Researcher: The target is a DUF1871 domain-containing protein from Bacillales.

Target sequence: MRKELQTNLQFVDVLNEWDPFHLKNGDYDTEIADTIQAVHELNDPSKLAKRIQAIYEFSFEKIIPMNSCLKVAEELLMIKENESCSL

Starting minibinder: HDEEERKERIRKLLIKLERARKQGNLLLALIIIQILLQRIPDSDDGKEIRKALEELADEVEDVRKNKGDSEKIDNAFSKFEELFEAYLEN

Co-folded model of the target and the binder:
Amino acid sequence: MRKELQTNLQFVDVLNEWDPFHLKNGDYDTEIADTIQAVHELNDPSKLAKRIQAIYEFSFEKIIPMNSCLKVAEELLMIKENESCSL
Amino acid sequence: HDEEERKERIRKLLIKLERARKQGNLLLALIIIQILLQRIPDSDDGKEIRKALEELADEVEDVRKNKGDSEKIDNAFSKFEELFEAYLEN
């Protein structure tokens, strides 16, 4: 139970530090929530990156470059795979 | 002030949390609760809210795993909403 909660906190930590529109004090909290749900639903980095781009585009009407979305998607999926790797 | 901006971020999260609850999307509800925990100040008033949120997260996870009591999740939400309403009023 606690381990799953701790994994989501790692996703939050990554996404808190990601400021794709350079707003500095921007509020991305609802997008972060949607992105973390998508991390639980998707295992393909390209599909997750496209979902992230769409999530932020819906809210901000701006398009994050796909290479930036892919980089963060790969980082999130690495965290997810590490937590599922138990002996 | 910064305090009002923080409260507005919290209000947006609470609206999204209620929608997730009404939709039965307990995974999203849990995620939102965990984000809220990071937005609560480390104060005496914040300590009670943090405890209520942690209890709520545990009950939501238990129900999501098909082991929780739905009455406990309702009680945890009621307790949390009461505390948060008082906090937002100052």

Modeller: Every structure and every effect on binding described here comes from computation, not from measurement.

Researcher: What does N25D/Q34M do? The binder's loop residue Asn25 hydrogen-bonds to target Gln37. Its Gln34, in helix 2, packs against target Leu5 and Asn8, hydrogen-bonding to Asn8 and the Leu5 backbone.

Modeller: Predicted affinity is about the same, so the starting sequence remains the working design. Asp25 keeps the bond to Gln37. Met34 loses its hydrogen bonds but reaches target Leu9, and binder Ile35 picks up target Val12, so added packing may compensate.

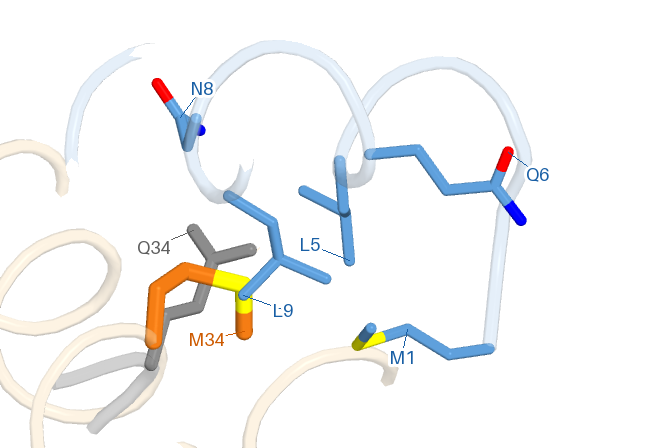
Q34M beside target Leu5, Asn8 and Leu9, with the old side chain gray, the new one orange and target residues blue. In every panel, a dashed line is a polar contact in that particular model; only those that persist from model to model count as bonds in the text.

Researcher: And R9N/Q34Y? Besides Gln34, this changes binder Arg9 in helix 1, which forms salt bridges with target Asp27 and Asp29.

Modeller: It ranks far worse. Asn9 only grazes Asp27, Tyr34 packs on target Leu5 without hydrogen bonds, and binder Leu30 loses Leu5. The missing polar contacts probably matter.

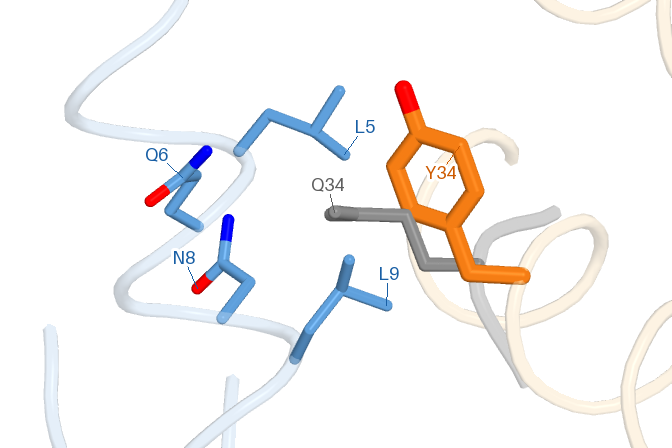
Q34Y near target Leu5, Asn8 and Leu9.

Researcher: R9F/I31V/Q34E/Q38A also alters binder Ile31, which lies against target Ala33, Ile36 and Gln37, and binder Gln38, which touches target Val12 and hydrogen-bonds to Asn16.

Modeller: This is a far poorer predicted binder, with no reliable placement on the target. Removing Arg9's charge while trimming helix 2 may cost too much.

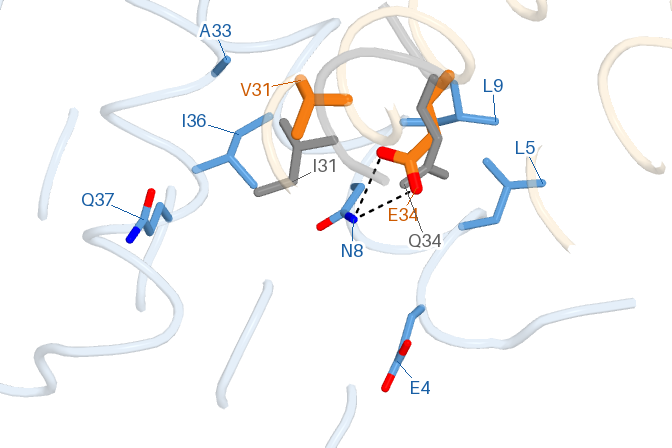
Q34E and I31V with target Leu5, Asn8, Ala33, Ile36 and Gln37.

Researcher: What about R9E/L30A/I31K/I32K? Alongside Arg9 and Ile31, binder Leu30 rests on target Leu5, and binder Ile32 brushes target Ala33.

Modeller: Predicted affinity is far lower, and the binding position is uncertain. Plausibly, Glu9 repels the target's aspartates and lysine suits the nonpolar patch poorly.

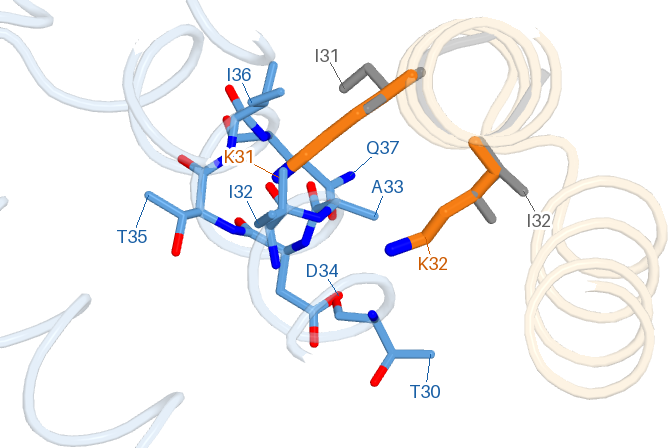
I31K and I32K, overlaid on the earlier design's pose, near target Ala33, Ile36 and Gln37.

Researcher: R9L/L28V/Q34R/R39Q changes Arg9 and Gln34 again. Binder Leu28 contacts target Ala33 and Gln37, while binder Arg39 pairs with target Asp29 and hydrogen-bonds to Asn16.

Modeller: It ranks far worse, without a dependable docked structure. The arginines facing Asp29 are gone, a likely contributor.

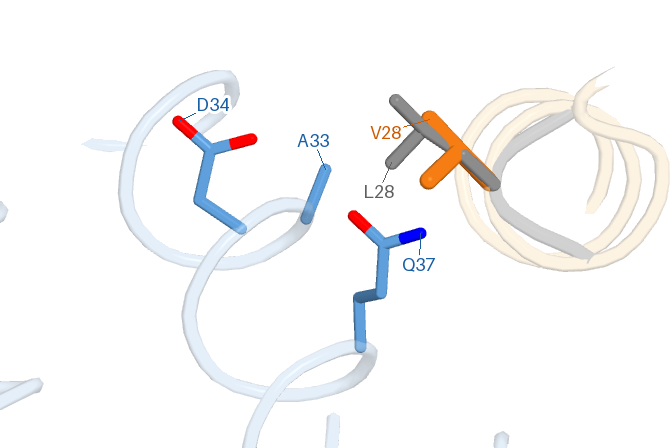
L28V, overlaid on the earlier design's pose, beside target Ala33, Asp34 and Gln37.

Researcher: How does I35Y/D62W fare? Binder Ile35 nestles against target Asp29, Ile32 and Ala33; binder Asp62, in helix 3, hardly reaches target Met1.

Modeller: The mutant is predicted to bind far more weakly, with no clear pose. Tyrosine may be too bulky there, though Trp62 could contribute.

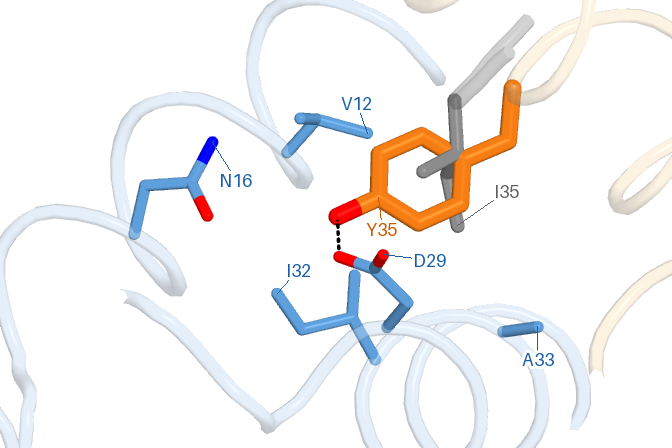
I35Y among target Val12, Asn16, Asp29, Ile32 and Ala33.

Researcher: And L30Y/I32M, at the binder residues resting on target Leu5 and brushing Ala33?

Modeller: It ranks far worse. The new side chains make similar contacts, but binder Gln34 loses its hydrogen bonds. Perhaps the larger Tyr30 disturbs that neighbour.

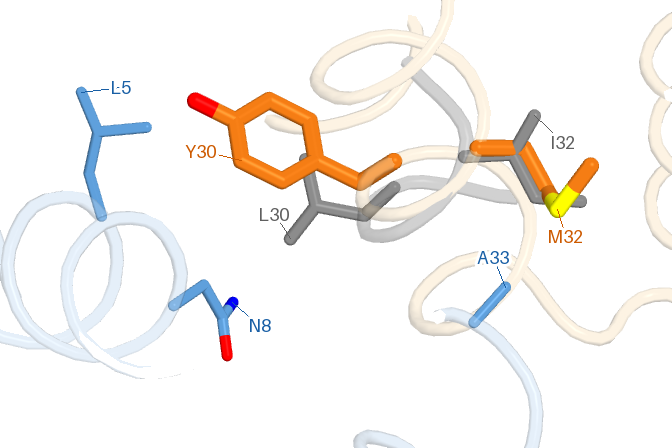
L30Y and I32M with target Leu5, Asn8 and Ala33.

Researcher: Take L13H/K16N/L30W/K65I. Besides Leu30, binder Leu13 touches target Asp29, Lys16 lies on target Thr30 and pairs with Asp34, and Lys65 pairs with target Glu4.

Modeller: Predicted affinity is far lower, and no trustworthy complex emerges. Crowding by tryptophan and lost salt bridges are both possible causes.

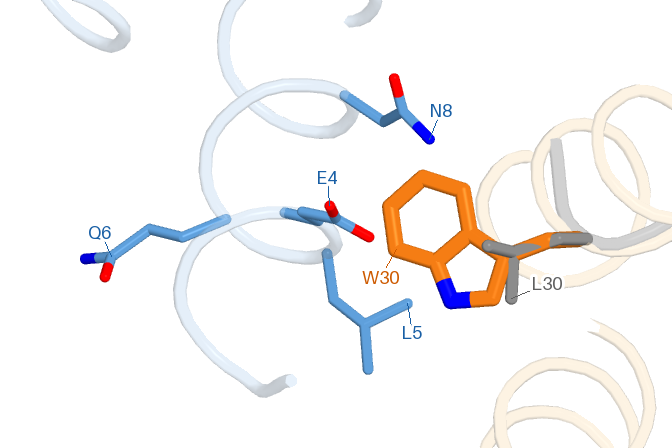
L30W, overlaid on the earlier design's pose, near target Glu4, Leu5 and Asn8.

Researcher: R9E/N25E/L30Q/D58N revisits the binder's contacts with target Asp27, Asp29, Gln37 and Leu5. Binder Asp58 only skims Leu5.

Modeller: This is a far poorer predicted binder. Glu9 sits beside the like-charged aspartates, binder Lys12 loses its salt bridge to Asp27, and Glu25 scarcely reaches Gln37. Gln30 still meets Leu5. Repulsion is a likely factor.

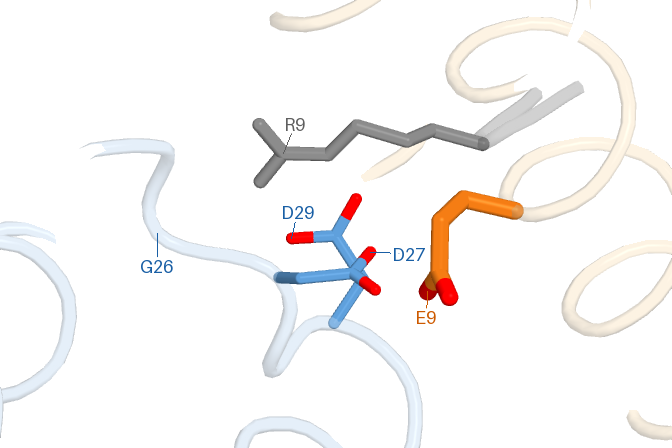
R9E facing target Gly26, Asp27 and Asp29.

Researcher: What about E5H/A57L? Neither binder Glu5, in helix 1, nor Ala57, in helix 3, contacts the target consistently.

Modeller: It is predicted to bind more tightly and becomes the working design. His5 hydrogen-bonds to the backbone of target Asn25, and Leu57 packs against target Leu5. Either addition could help, as could removing an acid near the target's acidic loop.

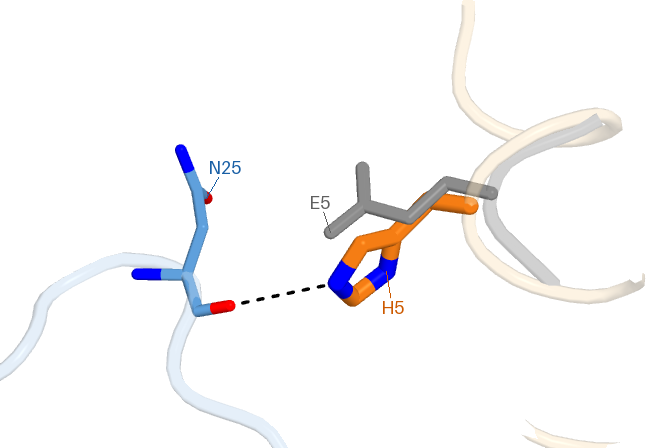
E5H beside target Asn25.

Researcher: Then H1S/K16H/R64Y/K65E? Binder Lys16 meets target Thr30 and Asp34, and Arg64 pairs with target Glu4. In the working design, His1 and Lys65 have no stable contact.

Modeller: Predicted affinity is higher, and these mutations carry forward. His16 stays on Thr30 and hydrogen-bonds to Asp34. Ser1 makes no steady contact, Tyr64 hardly touches Glu4, and Glu65 approaches that like charge. These contacts don't explain the gain.

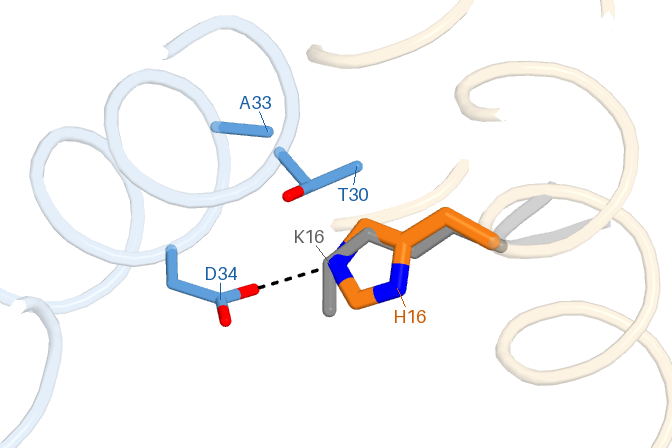
K16H with target Thr30, Ala33 and Asp34.

Researcher: R9H/L27I/R39F/Y64F replaces the binder's arginines at target Asp29, its Leu27 against target His40, and its Tyr64 at the edge of Glu4.

Modeller: It ranks far worse, and its position is unresolved. Neither histidine nor phenylalanine supplies a dependable positive charge, which may be why.

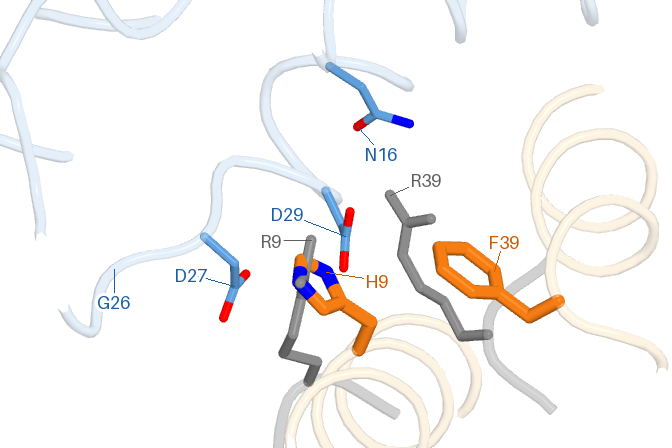
R9H and R39F near target Asn16, Asp27 and Asp29.

Researcher: And L14K/L36M/V60T/E85D? None of these binder residues, spread across its helices, touches the target steadily.

Modeller: It is a better predicted binder and becomes the working design. The replacements make no steady contacts either, but binder Glu65 no longer sits near target Glu4. Any benefit is presumably indirect.

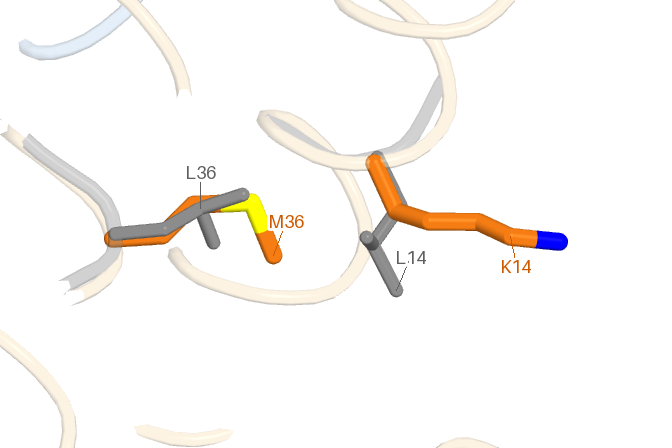
L14K and L36M, with no target residue close enough to show.

Researcher: What does Q34V/I35L do? Binder Gln34 keeps its hydrogen bonds and now packs on target Leu5 and Leu9; Ile35 meets target Asp29, Ile32 and Ala33.

Modeller: Predicted affinity is far lower. Val34 keeps only Leu9, Leu35 trades Asp29 for Val12, and binder Glu61 loses target Arg2 and Leu5. Valine may be too short to replace glutamine's bonds with packing, as methionine seemed to.

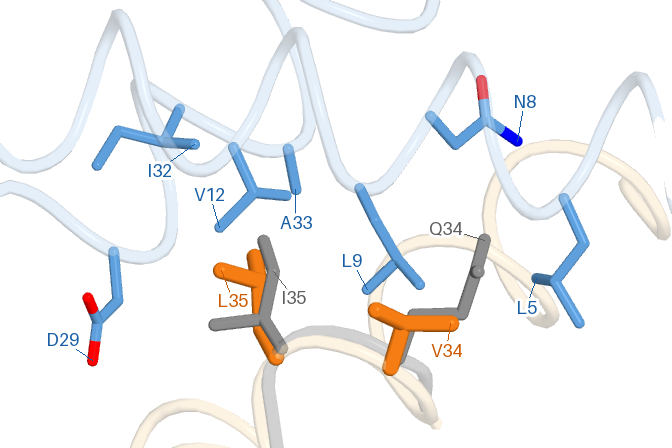
I35L and Q34V with target Leu5, Asn8, Leu9, Val12, Asp29, Ile32 and Ala33.

Researcher: In K12Y/L30F/R39N/E61S, binder Lys12, Arg39 and Glu61 start out paired with target Asp27, Asp29 and Arg2 respectively, and Leu30 and Glu61 touch Leu5.

Modeller: The mutant ranks far worse and has no convincing pose. Lost charge pairing could be responsible, or another aromatic at position 30.

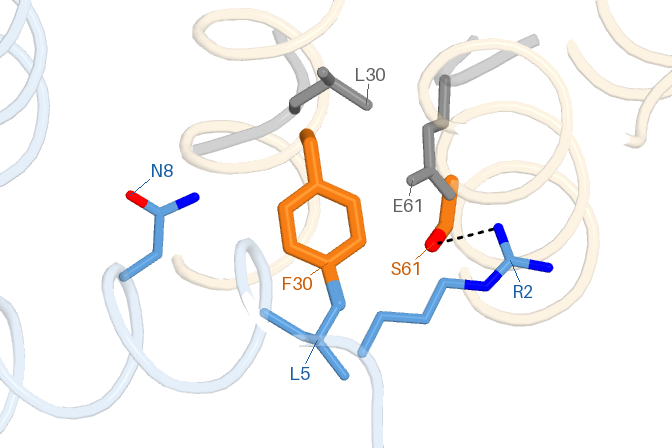
E61S and L30F near target Arg2, Leu5 and Asn8.

Researcher: How about R9K/Q34A/R39L/E65L? Along with the binder's Arg9, Gln34 and Arg39, it changes Glu65, now salt-bridged to target Arg2.

Modeller: It is predicted to bind far more weakly. Lys9 pairs only with Asp29, binder Lys12 loses Asp27, and the other replacements barely reach the target. Scattered new contacts, including binder His5 to Asp27, apparently cannot compensate.

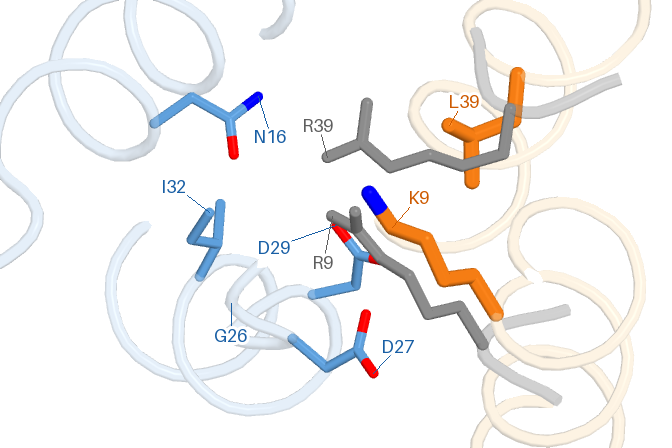
R9K and R39L with target Asn16, Asp27 and Asp29.

Researcher: R9N/I35V/R39N/E61A shortens the binder side chains around target Asp27 and Asp29, plus the one on Arg2 and Leu5.

Modeller: It ranks far worse. Asn9 skims the acidic loop, Val35 retains only Asp29, Asn39 hydrogen-bonds to Asp29, and Ala61 touches Met1. Binder Lys12 again loses Asp27. Neutral contacts seem poor substitutes for the salt bridges.

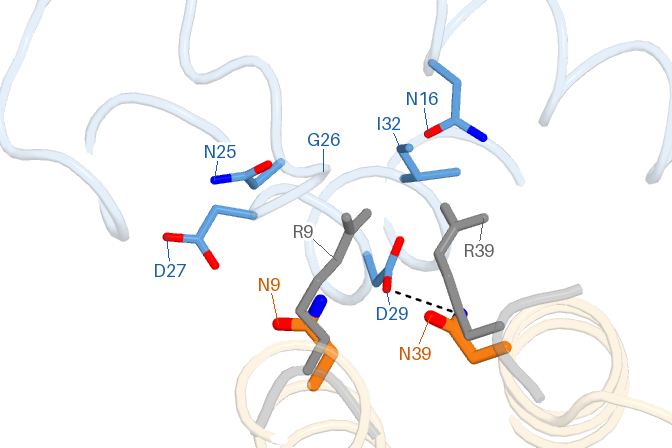
R9N and R39N near target Asn16, Asn25, Asp27 and Asp29.

Researcher: And R9K/L13Y/Q34S/I35Y? Binder Arg9, Leu13 and Ile35 all meet target Asp29, while Gln34 bonds to Leu5 and Asn8.

Modeller: Predicted affinity is far lower, with the placement in doubt. The tyrosines may crowd Asp29, and serine probably lacks glutamine's reach.

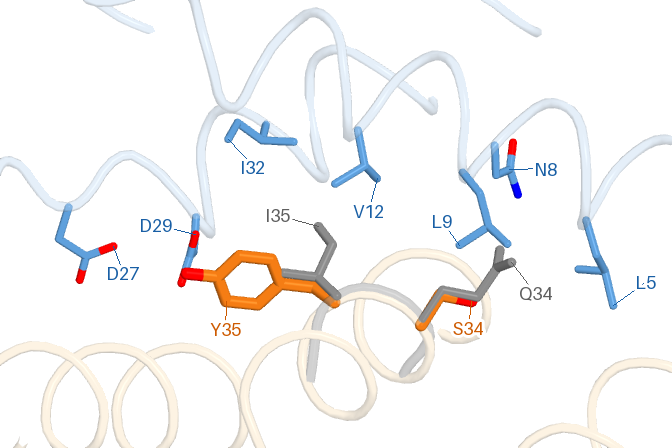
I35Y and Q34S, overlaid on the earlier design's pose, near target Leu5, Asn8, Asp29 and Ile32.

Researcher: What about R9Q/L13A, where binder Arg9 pairs with the target's aspartates and Leu13 leans on Asp29?

Modeller: It is a poorer predicted binder. Gln9 only brushes Asp27, Ala13 has no steady contact, and binder Glu61 loses its salt bridge to target Arg2. Weaker charge pairing and packing probably both contribute.

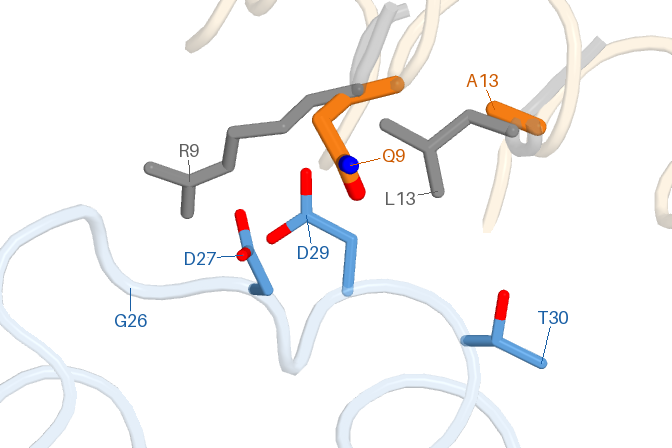
R9Q and L13A with target Asp27, Asp29 and Thr30.

Researcher: Which design is best overall?

Modeller: The one combining E5H/A57L, H1S/K16H/R64Y/K65E and L14K/L36M/V60T/E85D. It ranks far better than the start and has a confidently predicted interface, although the early contacts of His5 and Leu57 do not persist.

Final sequence: SDEEHRKERIRKLKIHLERARKQGNLLLALIIIQIMLQRIPDSDDGKEIRKALEELLDETEDVYENKGDSEKIDNAFSKFEELFDAYLEN

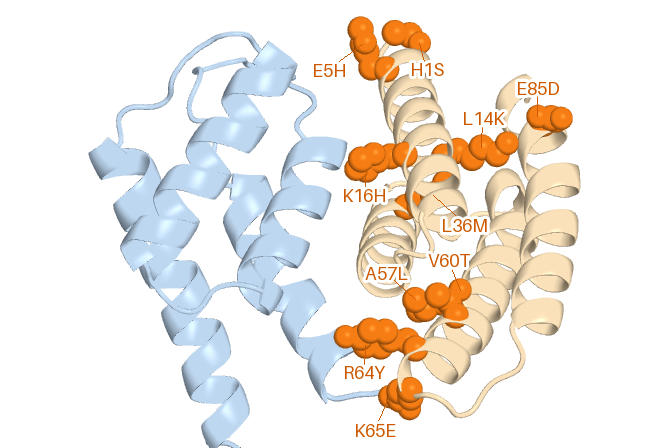
The final complex, with the target pale blue, the binder pale orange and side chains differing from the start as orange spheres.

Researcher: So what does this target want from a binder?

Modeller: The predictions favor positive charge facing target Asp27 and Asp29, supplied by binder Arg9, Lys12 and Arg39. They also favor medium-sized aliphatic side chains: binder Leu13, Leu27, Leu28, Leu30, Ile31 and Ile35, covering target Leu5 and the stretch from Asp29 to His40.

Around these sit polar contacts: binder Gln34 to target Leu5 and Asn8, Gln38 and Arg39 to Asn16, His16 to Asp34, and Glu61 and Glu65 to Arg2. Methionine at binder position 34 and aspartate at 25 appear tolerated together.

The predictions argue against neutral or acidic residues at binder positions 9 and 39, aromatics at 30 and 35, and short side chains at 34. Every mutant changed several residues, so these preferences are inferred from patterns. The predicted gains all came with the arginines and helix 2's packing residues left intact.